A glutamate on one of the target's helices supplies the only acidic side chain in a site otherwise made of nonpolar and uncharged polar residues. The target is a putative pterin-4-alpha-carbinolamine dehydratase from Sphaerotilaceae, and the binder is a 70-residue minibinder. All structures here are predictions, and each outcome comes from scoring a predicted interface, with nothing measured.

Target sequence: MTLADLPTHCSNEVTALSEAEVSDLLDQISGWRLTQGALERRINFPNFHQTMAFVNAVAQLANEQDHHPDMHIAYGRCVVRFNTHSVRGISVNDFICAQLVNAMQPTSA

Starting binder: SLEVPVRIEGDSDYTAKAIPLKDGSFMVFIFDKDGNFAVLSSKVVPDPKTRLARVKSEDGKLEFTVRFLN

Here is the predicted structure of the unmutated complex.
């Protein structure tokens, strides 16, 4: 399974991915890892204003996709966590949203 | 794959990114030369012929014309 095979938008009709499927997709997506049952990415910012701009962008995305992360916010840092509670695991929706979050980043690291 | 190719019209140190929304519109992000957010604009609809859209910062001090390359 590749990232290119995924749907472009989240949907309500998903199932839990196997450990092998999660591992394969994680190898293809930058910046995310599986931690305590969720896809997790930590993103640093130079100040709180830029942190909150990112947080608000993720919030708008989550509402539009109807798929919401947990976020942990500090002065210059946000940790974004996606899982799919309805399947008690990781679904394609988590990877779709992870890709969308990555697209919100400038191309520099 | 989920990212839509766009660019800012004219000479600029800013860069643009866009992602598609379910309704066929786009969310557009403008970053300054240091990678900081300058504009976040949602529900952007490019002109179907020119593929151009105008985006503004919340305070109105920054305004850009963005070309959609898709």
């Amino acid at each position: 399974m590749t990232l290119a095979d995924l749907p472009t938008h989240c949907s309500n009709e998903v199932t839990a991915l196997s450990e092998a499927e999660v591992s394969d997709l994680l190898d293809q997506i930058s910046g995310w890892r599986l931690t305590q049952g969720a896809l997790e990415r930590r993103i640093n910012f130079p100040n709180f204003h830029q942190t909150m701009a990112f947080v608000n962008a993720v919030a708008q995305l989550a509402n539009e996709q109807d798929h919401h992360p947990d976020m942990h916010i500090a002065y210059g840092r946000c940790v974004v966590r996606f899982n799919t509670h309805s399947v008690r695991g990781i679904s394609v929706n988590d990877f779709i949203c992870a890709q969308l979050v990555n697209a919100m980043q400038p191309t520099s690291a | 794959s989920l990212e839509v190719p766009v660019r800012i019209e004219g000479d600029s140190d800013y860069t643009a990114k866009a992602i598609p929304l379910k309704d066929g519109s786009f969310m557009v992000f403008i970053f300054d030369k240091d990678g900081n957010f300058a504009v976040l604009s949602s529900k952007v609809v490019p002109d179907p012929k020119t593929r151009l859209a105008r985006v503004k910062s919340e305070d109105g001090k920054l305004e850009f014309t963005v070309r959609f390359l898709n």

The binder meets the target's helices and nearby loops with three strands and several loops of its own. Each mutant is built on the working design, the best so far, and compared with it.

What happens when the binder's Leu21 changes to His? Predicted affinity falls sharply. Leu21, on strand 2, rests against the target's glutamate, Glu64, whereas the mutant yields no reliable bound arrangement. A flat, polar ring may be a poor substitute for a branched hydrocarbon here.

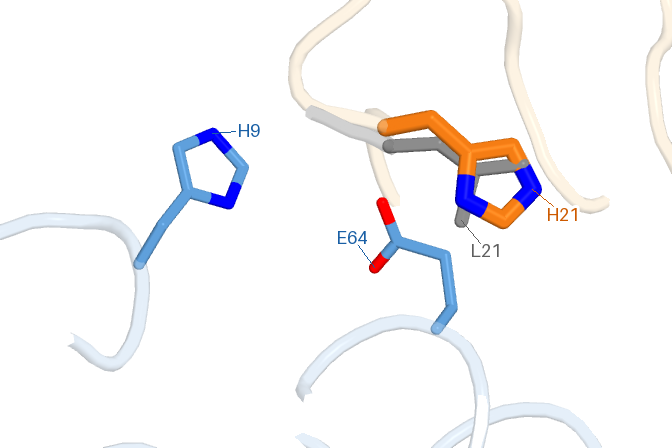
Leu21 to His, overlaid on the earlier pose near target His9 and Glu64, with the old side chain gray, the new one orange and target residues blue. Dashes in these pictures mark polar contacts in a single prediction; a bond that most other predictions lack is treated as absent in the text.

How does Leu2 to Ile, in the binder's first loop, compare? It is superior by the score and becomes the working design. Leucine touches target Thr8, Ile96, Gln99 and Leu100, while isoleucine keeps just the last two in this model. The shorter reach does not explain the gain.

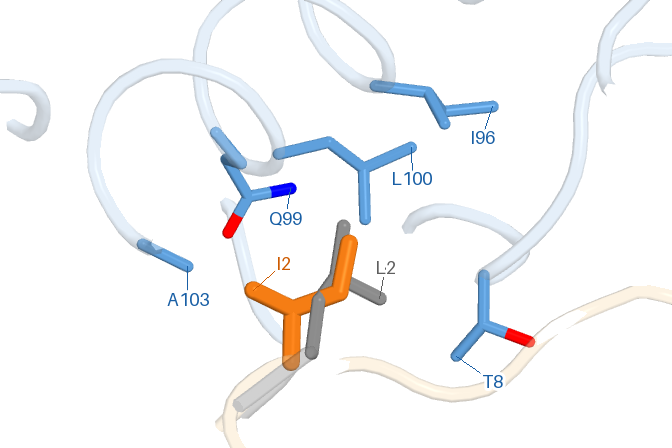
Leu2 to Ile beside target Thr8, Ile96, Gln99 and Leu100.

What comes of Val39 to Phe with Leu40 to Tyr, both on strand 4? Predicted affinity rises, and both substitutions are carried forward. Position 39 makes no lasting target contact with either residue. At position 40, leucine reaches only target Ala57, while tyrosine spans Asn56, Ala57 and Gln60. A ring with a polar tip plausibly suits an alanine flanked by amides, though the two substitutions are not tested separately.

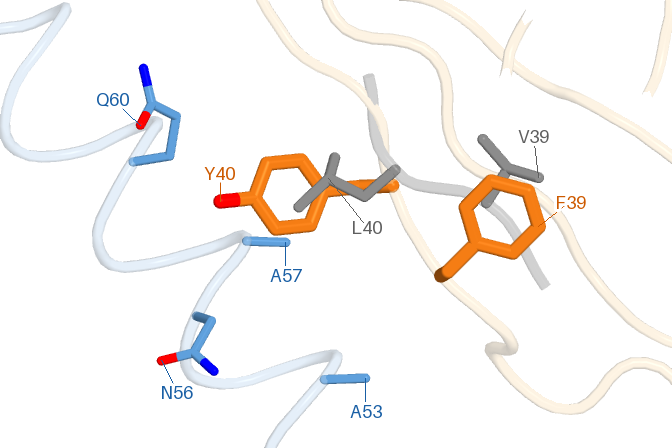
Leu40 to Tyr and Val39 to Phe, with target Ala53, Asn56, Ala57 and Gln60.

What about Glu3 to Gln together with Leu21 to Met? The mutant is far inferior by the score. Gln3 still touches target Ala103, and Met21 still touches Glu64. Elsewhere, binder Lys17 leaves Ala103, Phe37 leaves Met104, and Ser42 loses a hydrogen bond to Gln60. Either substitution might be shifting the fit across the interface.

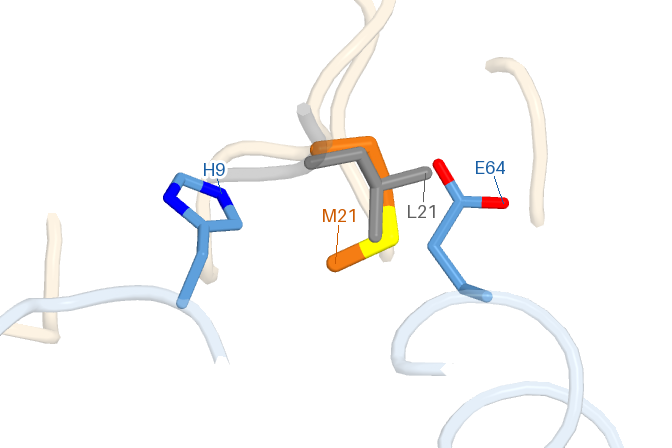
Leu21 to Met near target His9 and Glu64.

How do the loop substitutions Glu3 to Leu and Phe37 to Tyr fare? Predicted affinity drops steeply. Leu3 stays against target Ala103. Phe37 lies among target Ala53, Phe54, Ala57 and Met104, with its backbone hydrogen-bonded to Gln50; tyrosine loses both that bond and Met104. A hydroxyl may fit badly in this nonpolar patch, although Leu3 could share the blame.

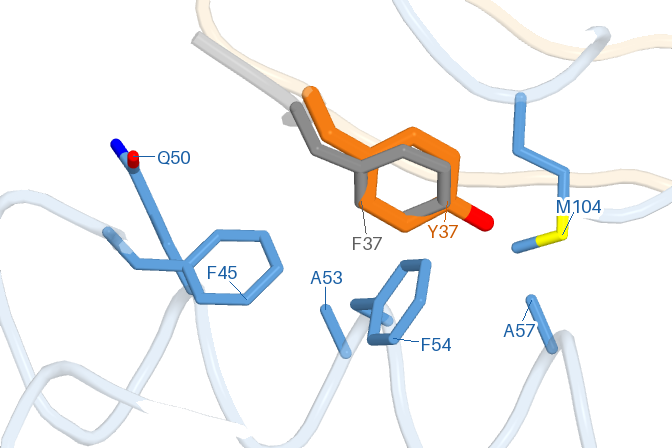
Phe37 to Tyr among target Gln50, Ala53, Phe54, Ala57 and Met104.

What follows from Leu21 to Arg and, in the adjoining loop, Lys22 to Leu? There is a large fall in predicted affinity. Arg21 forms a salt bridge with target Glu64, and Leu22 keeps the His9 contact and the backbone bond to Glu64. Binder Phe37, however, loses target Ala57, and Ile2 loses Thr8, which it touches in the working design. The new charge pair evidently cannot offset what this mutant gives up.

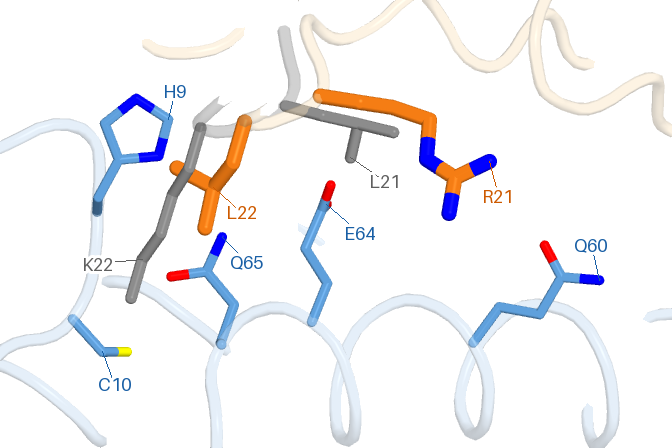
Leu21 to Arg and Lys22 to Leu near target His9, Cys10 and Glu64.

Where do Ile2 to Val and Glu3 to Asp lead? Predicted affinity holds about level, and the working design stays. Valine keeps target Gln99 and Leu100 but misses Thr8, while aspartate only grazes Ala103. This end of the binder seems to tolerate shorter side chains of the same chemistry.

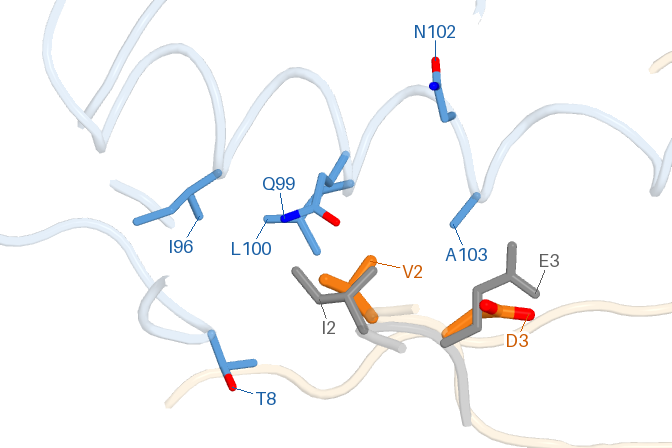
Ile2 to Val and Glu3 to Asp beside target Thr8, Gln99, Leu100 and Ala103.

What is the effect of Pro20 to Lys on strand 2 with Ser42 to His on strand 4? The pair is superior by the score and joins the working design. Position 20 only brushes target His9, before and after. His42 rests against target Gln60 without serine's hydrogen bond, and binder Tyr40 now bonds to Gln60 instead. That exchange could help, as could freeing the strand from proline's rigid backbone; the contacts do not settle it.

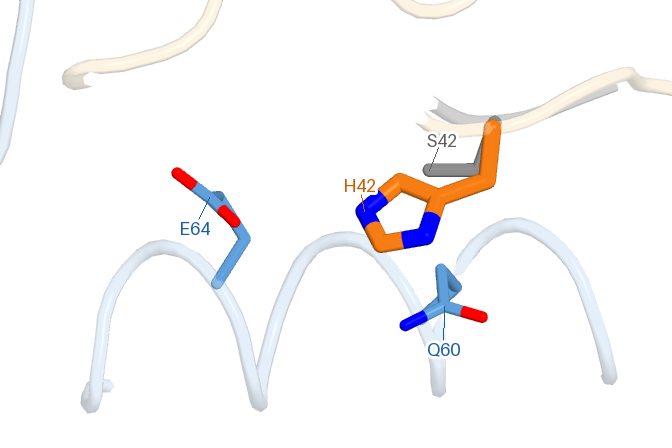
Ser42 to His near target Gln60 and Glu64.

And if His42 changes to Asn? Predicted affinity is essentially unchanged, so histidine remains. Asparagine also touches target Gln60, though Tyr40 loses its hydrogen bond to that residue. Neither the histidine ring nor that bond appears essential.

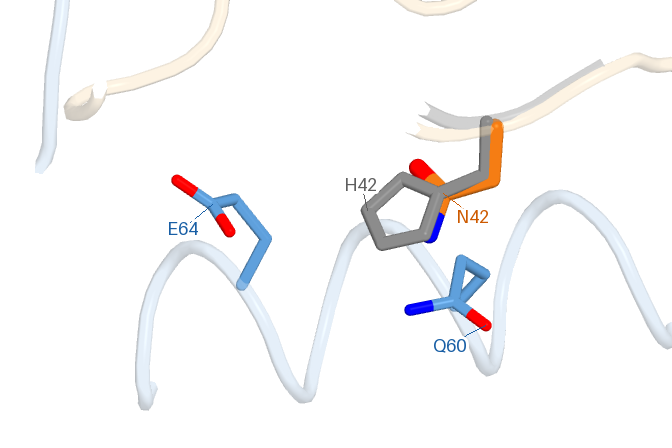
His42 to Asn near target Gln60 and Glu64.

What does Leu21 to Lys do on its own? Predicted affinity falls a long way. Lys21 keeps the contact with target Glu64 and adds a salt bridge, but binder Lys43 loses its own bridge to that glutamate. Binder Met27 also leaves target Leu61, and the Tyr40 bond to Gln60 disappears. One charge pair merely replaces another, apparently at the cost of the fit that leucine supports.

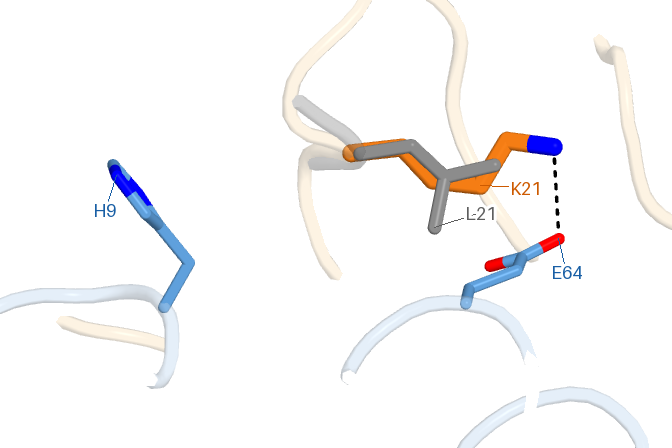
Leu21 to Lys near target His9 and Glu64.

How does Leu21 to Lys behave alongside Phe37 to Ile? By the score, this mutant is far inferior. Lys21 touches target Glu64 with no salt bridge. Ile37 keeps target Ala53 and Phe54 but loses Ala57, Met104 and the backbone bond to Gln50, suggesting it is too small to span the patch. Since Lys21 alone is already costly, isoleucine's share is unknown.

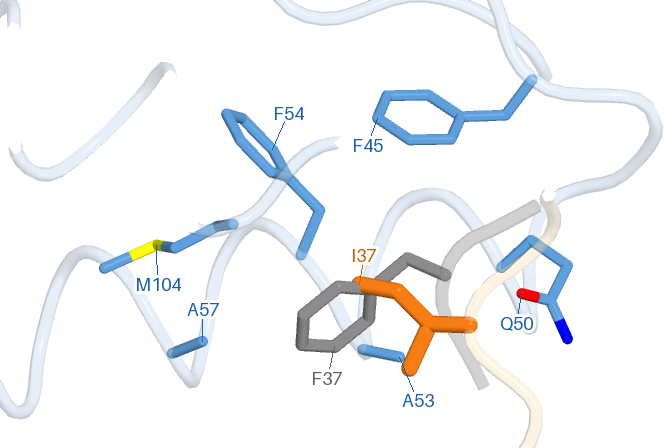
Phe37 to Ile among target Gln50, Ala53, Phe54, Ala57 and Met104.

What happens with Ile2 to Leu and His42 to Ser, both starting residues? Predicted affinity stays about the same, and the working design is kept. Leu2 touches the same target residues as isoleucine, Thr8, Gln99 and Leu100. Ser42 regains its bond to target Gln60 as Tyr40 loses its own. Both positions look permissive in this background, which cautions against crediting Ile2 or His42 with much.

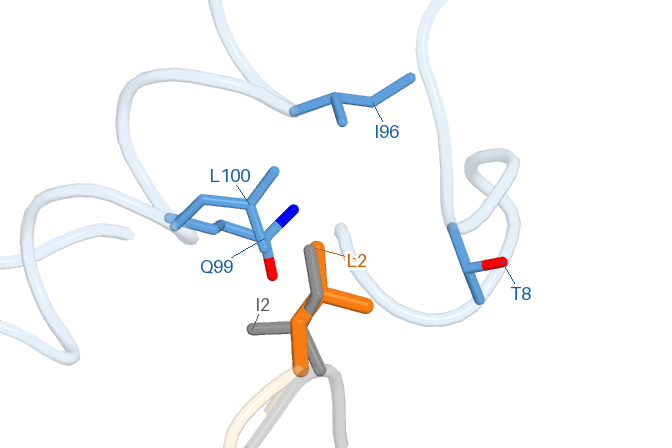
Ile2 to Leu beside target Thr8, Ile96, Gln99 and Leu100.

What results from Lys20 to Gly plus Lys22 to Glu? Predicted affinity falls heavily, and the binder shifts on the target. Lys22 touches target His9 and hydrogen-bonds to the Cys10 backbone and, through its own backbone, to Glu64. Glu22 instead lies by Pro7 and bonds to Thr8, which Gly20 skims, while binder Ile2 loses its contacts. Repulsion from Glu64 or a strand loosened by glycine could each contribute.

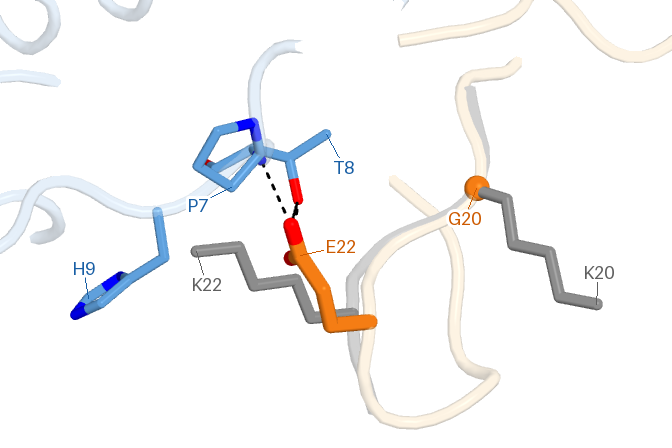
Lys22 to Glu and Lys20 to Gly near target Pro7, Thr8 and His9, with the old binder overlaid on the new pose.

How do Met27 to His on strand 3 and Asn36 to Gln in the following loop compare? They are far inferior by the score, and the prediction finds no dependable placement for the binder. In the working design, Met27 lies against target Gln60 and Leu61, and Asn36 touches Pro46. A flexible, nonpolar chain may suit the surface by Leu61 better than a polar ring, but neither substitution is isolated.

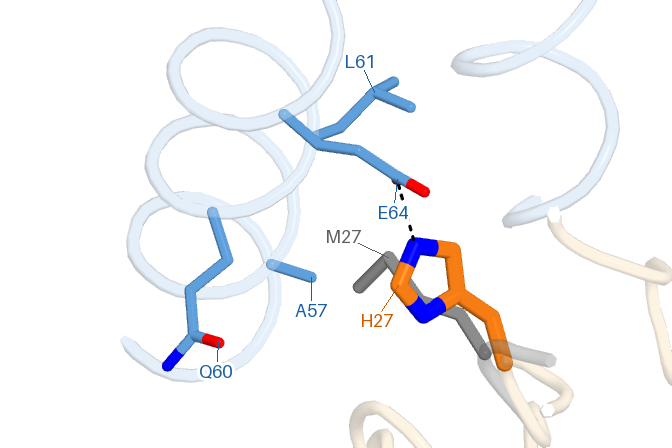
Met27 to His near target Ala57, Gln60, Leu61 and Glu64.

What if Lys22 changes to Val and Tyr40 to Val? The result is a steep fall in predicted affinity. Val22 keeps target His9 but loses the hydrogen bonds to Cys10 and Glu64. Val40 reaches only Ala57, giving up Asn56 and Gln60. Both valines seem too short for the roles they inherit, and either could drive the loss.

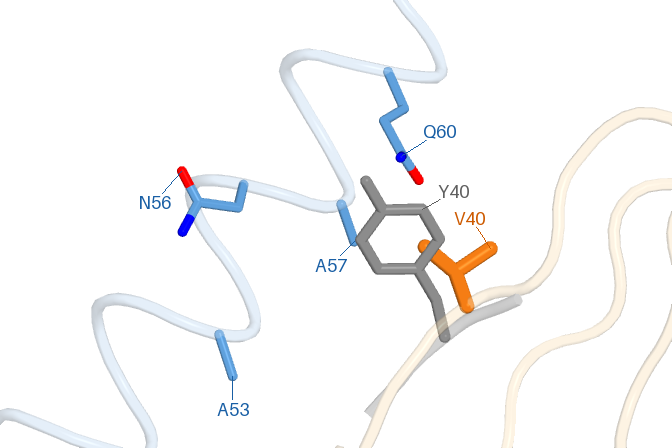
Tyr40 to Val near target Asn56, Ala57 and Gln60.

What about Phe31 to Tyr on strand 3 with Tyr40 to Trp? This pair ranks far inferior by the score. Trp40 covers the same target residues as tyrosine, without the Gln60 bond. Phe31 lies along target Met104, Gln105 and Pro106, whereas Tyr31 touches only Met104 and bonds to its backbone. Binder Lys17 also loses its bond to the Gln105 backbone. The hydroxyl may pull the ring off this loop, though Trp40 may contribute too.

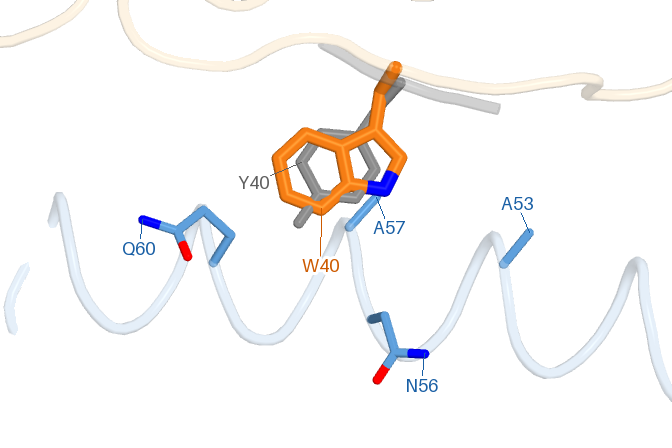
Tyr40 to Trp near target Asn56, Ala57 and Gln60.

How does Glu3 to Lys do with Ile19 to Leu on strand 2? Predicted affinity is much lower. Lys3 still touches target Ala103, and Leu19 adds Ala103 to its Leu100 contact. Meanwhile binder Lys17 and Phe29 both lose Ala103, and Ile2 loses Gln99. Leucine may crowd its neighbours, or the charge reversal may unsettle them.

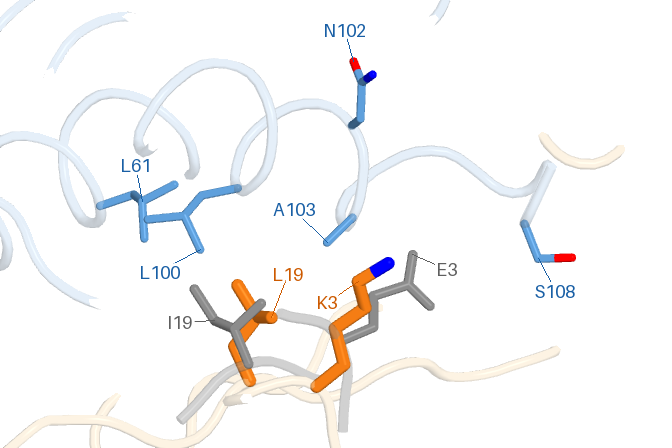
Ile19 to Leu and Glu3 to Lys near target Leu100, Asn102 and Ala103.

What does Phe31 to Lys do? Predicted affinity falls markedly. Lysine hydrogen-bonds to the backbone of target Met104 but gives up the ring's packing along Met104, Gln105 and Pro106. Binder Lys17 again loses Ala103 and its Gln105 bond. As with tyrosine at this position, a new hydrogen bond seems poor compensation for lost nonpolar contact.

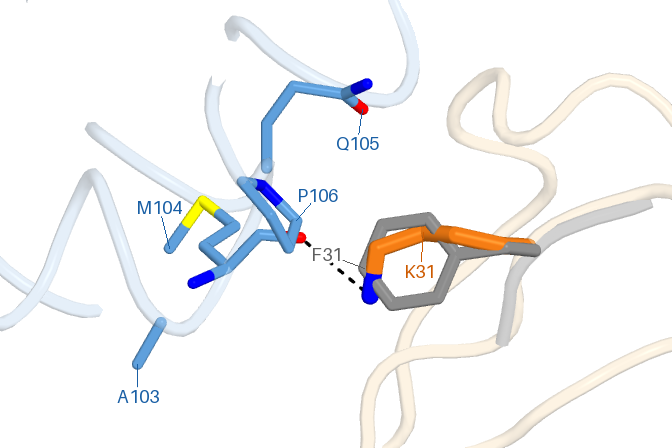
Phe31 to Lys beside target Ala103, Met104, Gln105 and Pro106.

The best design overall carries Leu2 to Ile, Pro20 to Lys, Val39 to Phe, Leu40 to Tyr and Ser42 to His. Its predicted affinity is far above that of the starting binder, and its interface is modelled with confidence.

Final binder: SIEVPVRIEGDSDYTAKAIKLKDGSFMVFIFDKDGNFAFYSHKVVPDPKTRLARVKSEDGKLEFTVRFLN

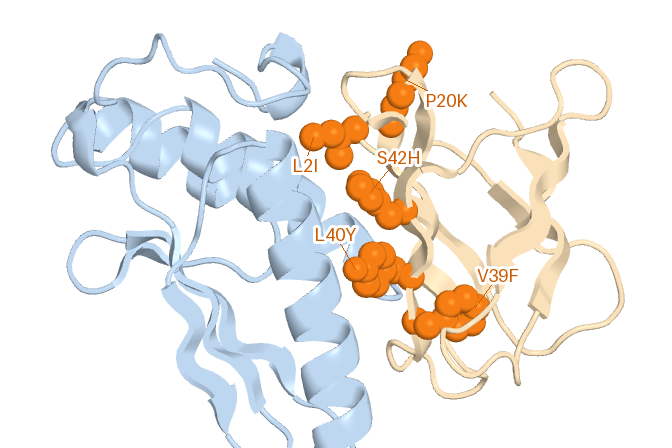
The final complex, with the target pale blue, the binder pale orange and side chains that differ from the start as orange spheres.

Against this target, the predictions favor broad nonpolar contact with hydrogen bonds around it. The clearest preferences, from single substitutions, are binder Leu21 against target Glu64 and Phe31 along Met104 to Pro106. Paired substitutions support phenylalanine at 37 for the patch around target Phe54, tyrosine at 40 across Asn56, Ala57 and Gln60, methionine at 27 beside Leu61, and lysine at 22 near His9 and Cys10. They also favor keeping Ile19 and an acidic residue at 3, with the same uncertainty about which partner matters. Position 2 accepts several aliphatic side chains, and position 42 several polar ones.

The predictions argue against polar or charged replacements for Leu21, even ones that pair with Glu64, and against adding polar tips to Phe31 or Phe37. Here a new salt bridge or hydrogen bond tends to accompany lower predicted affinity when the surrounding packing is lost.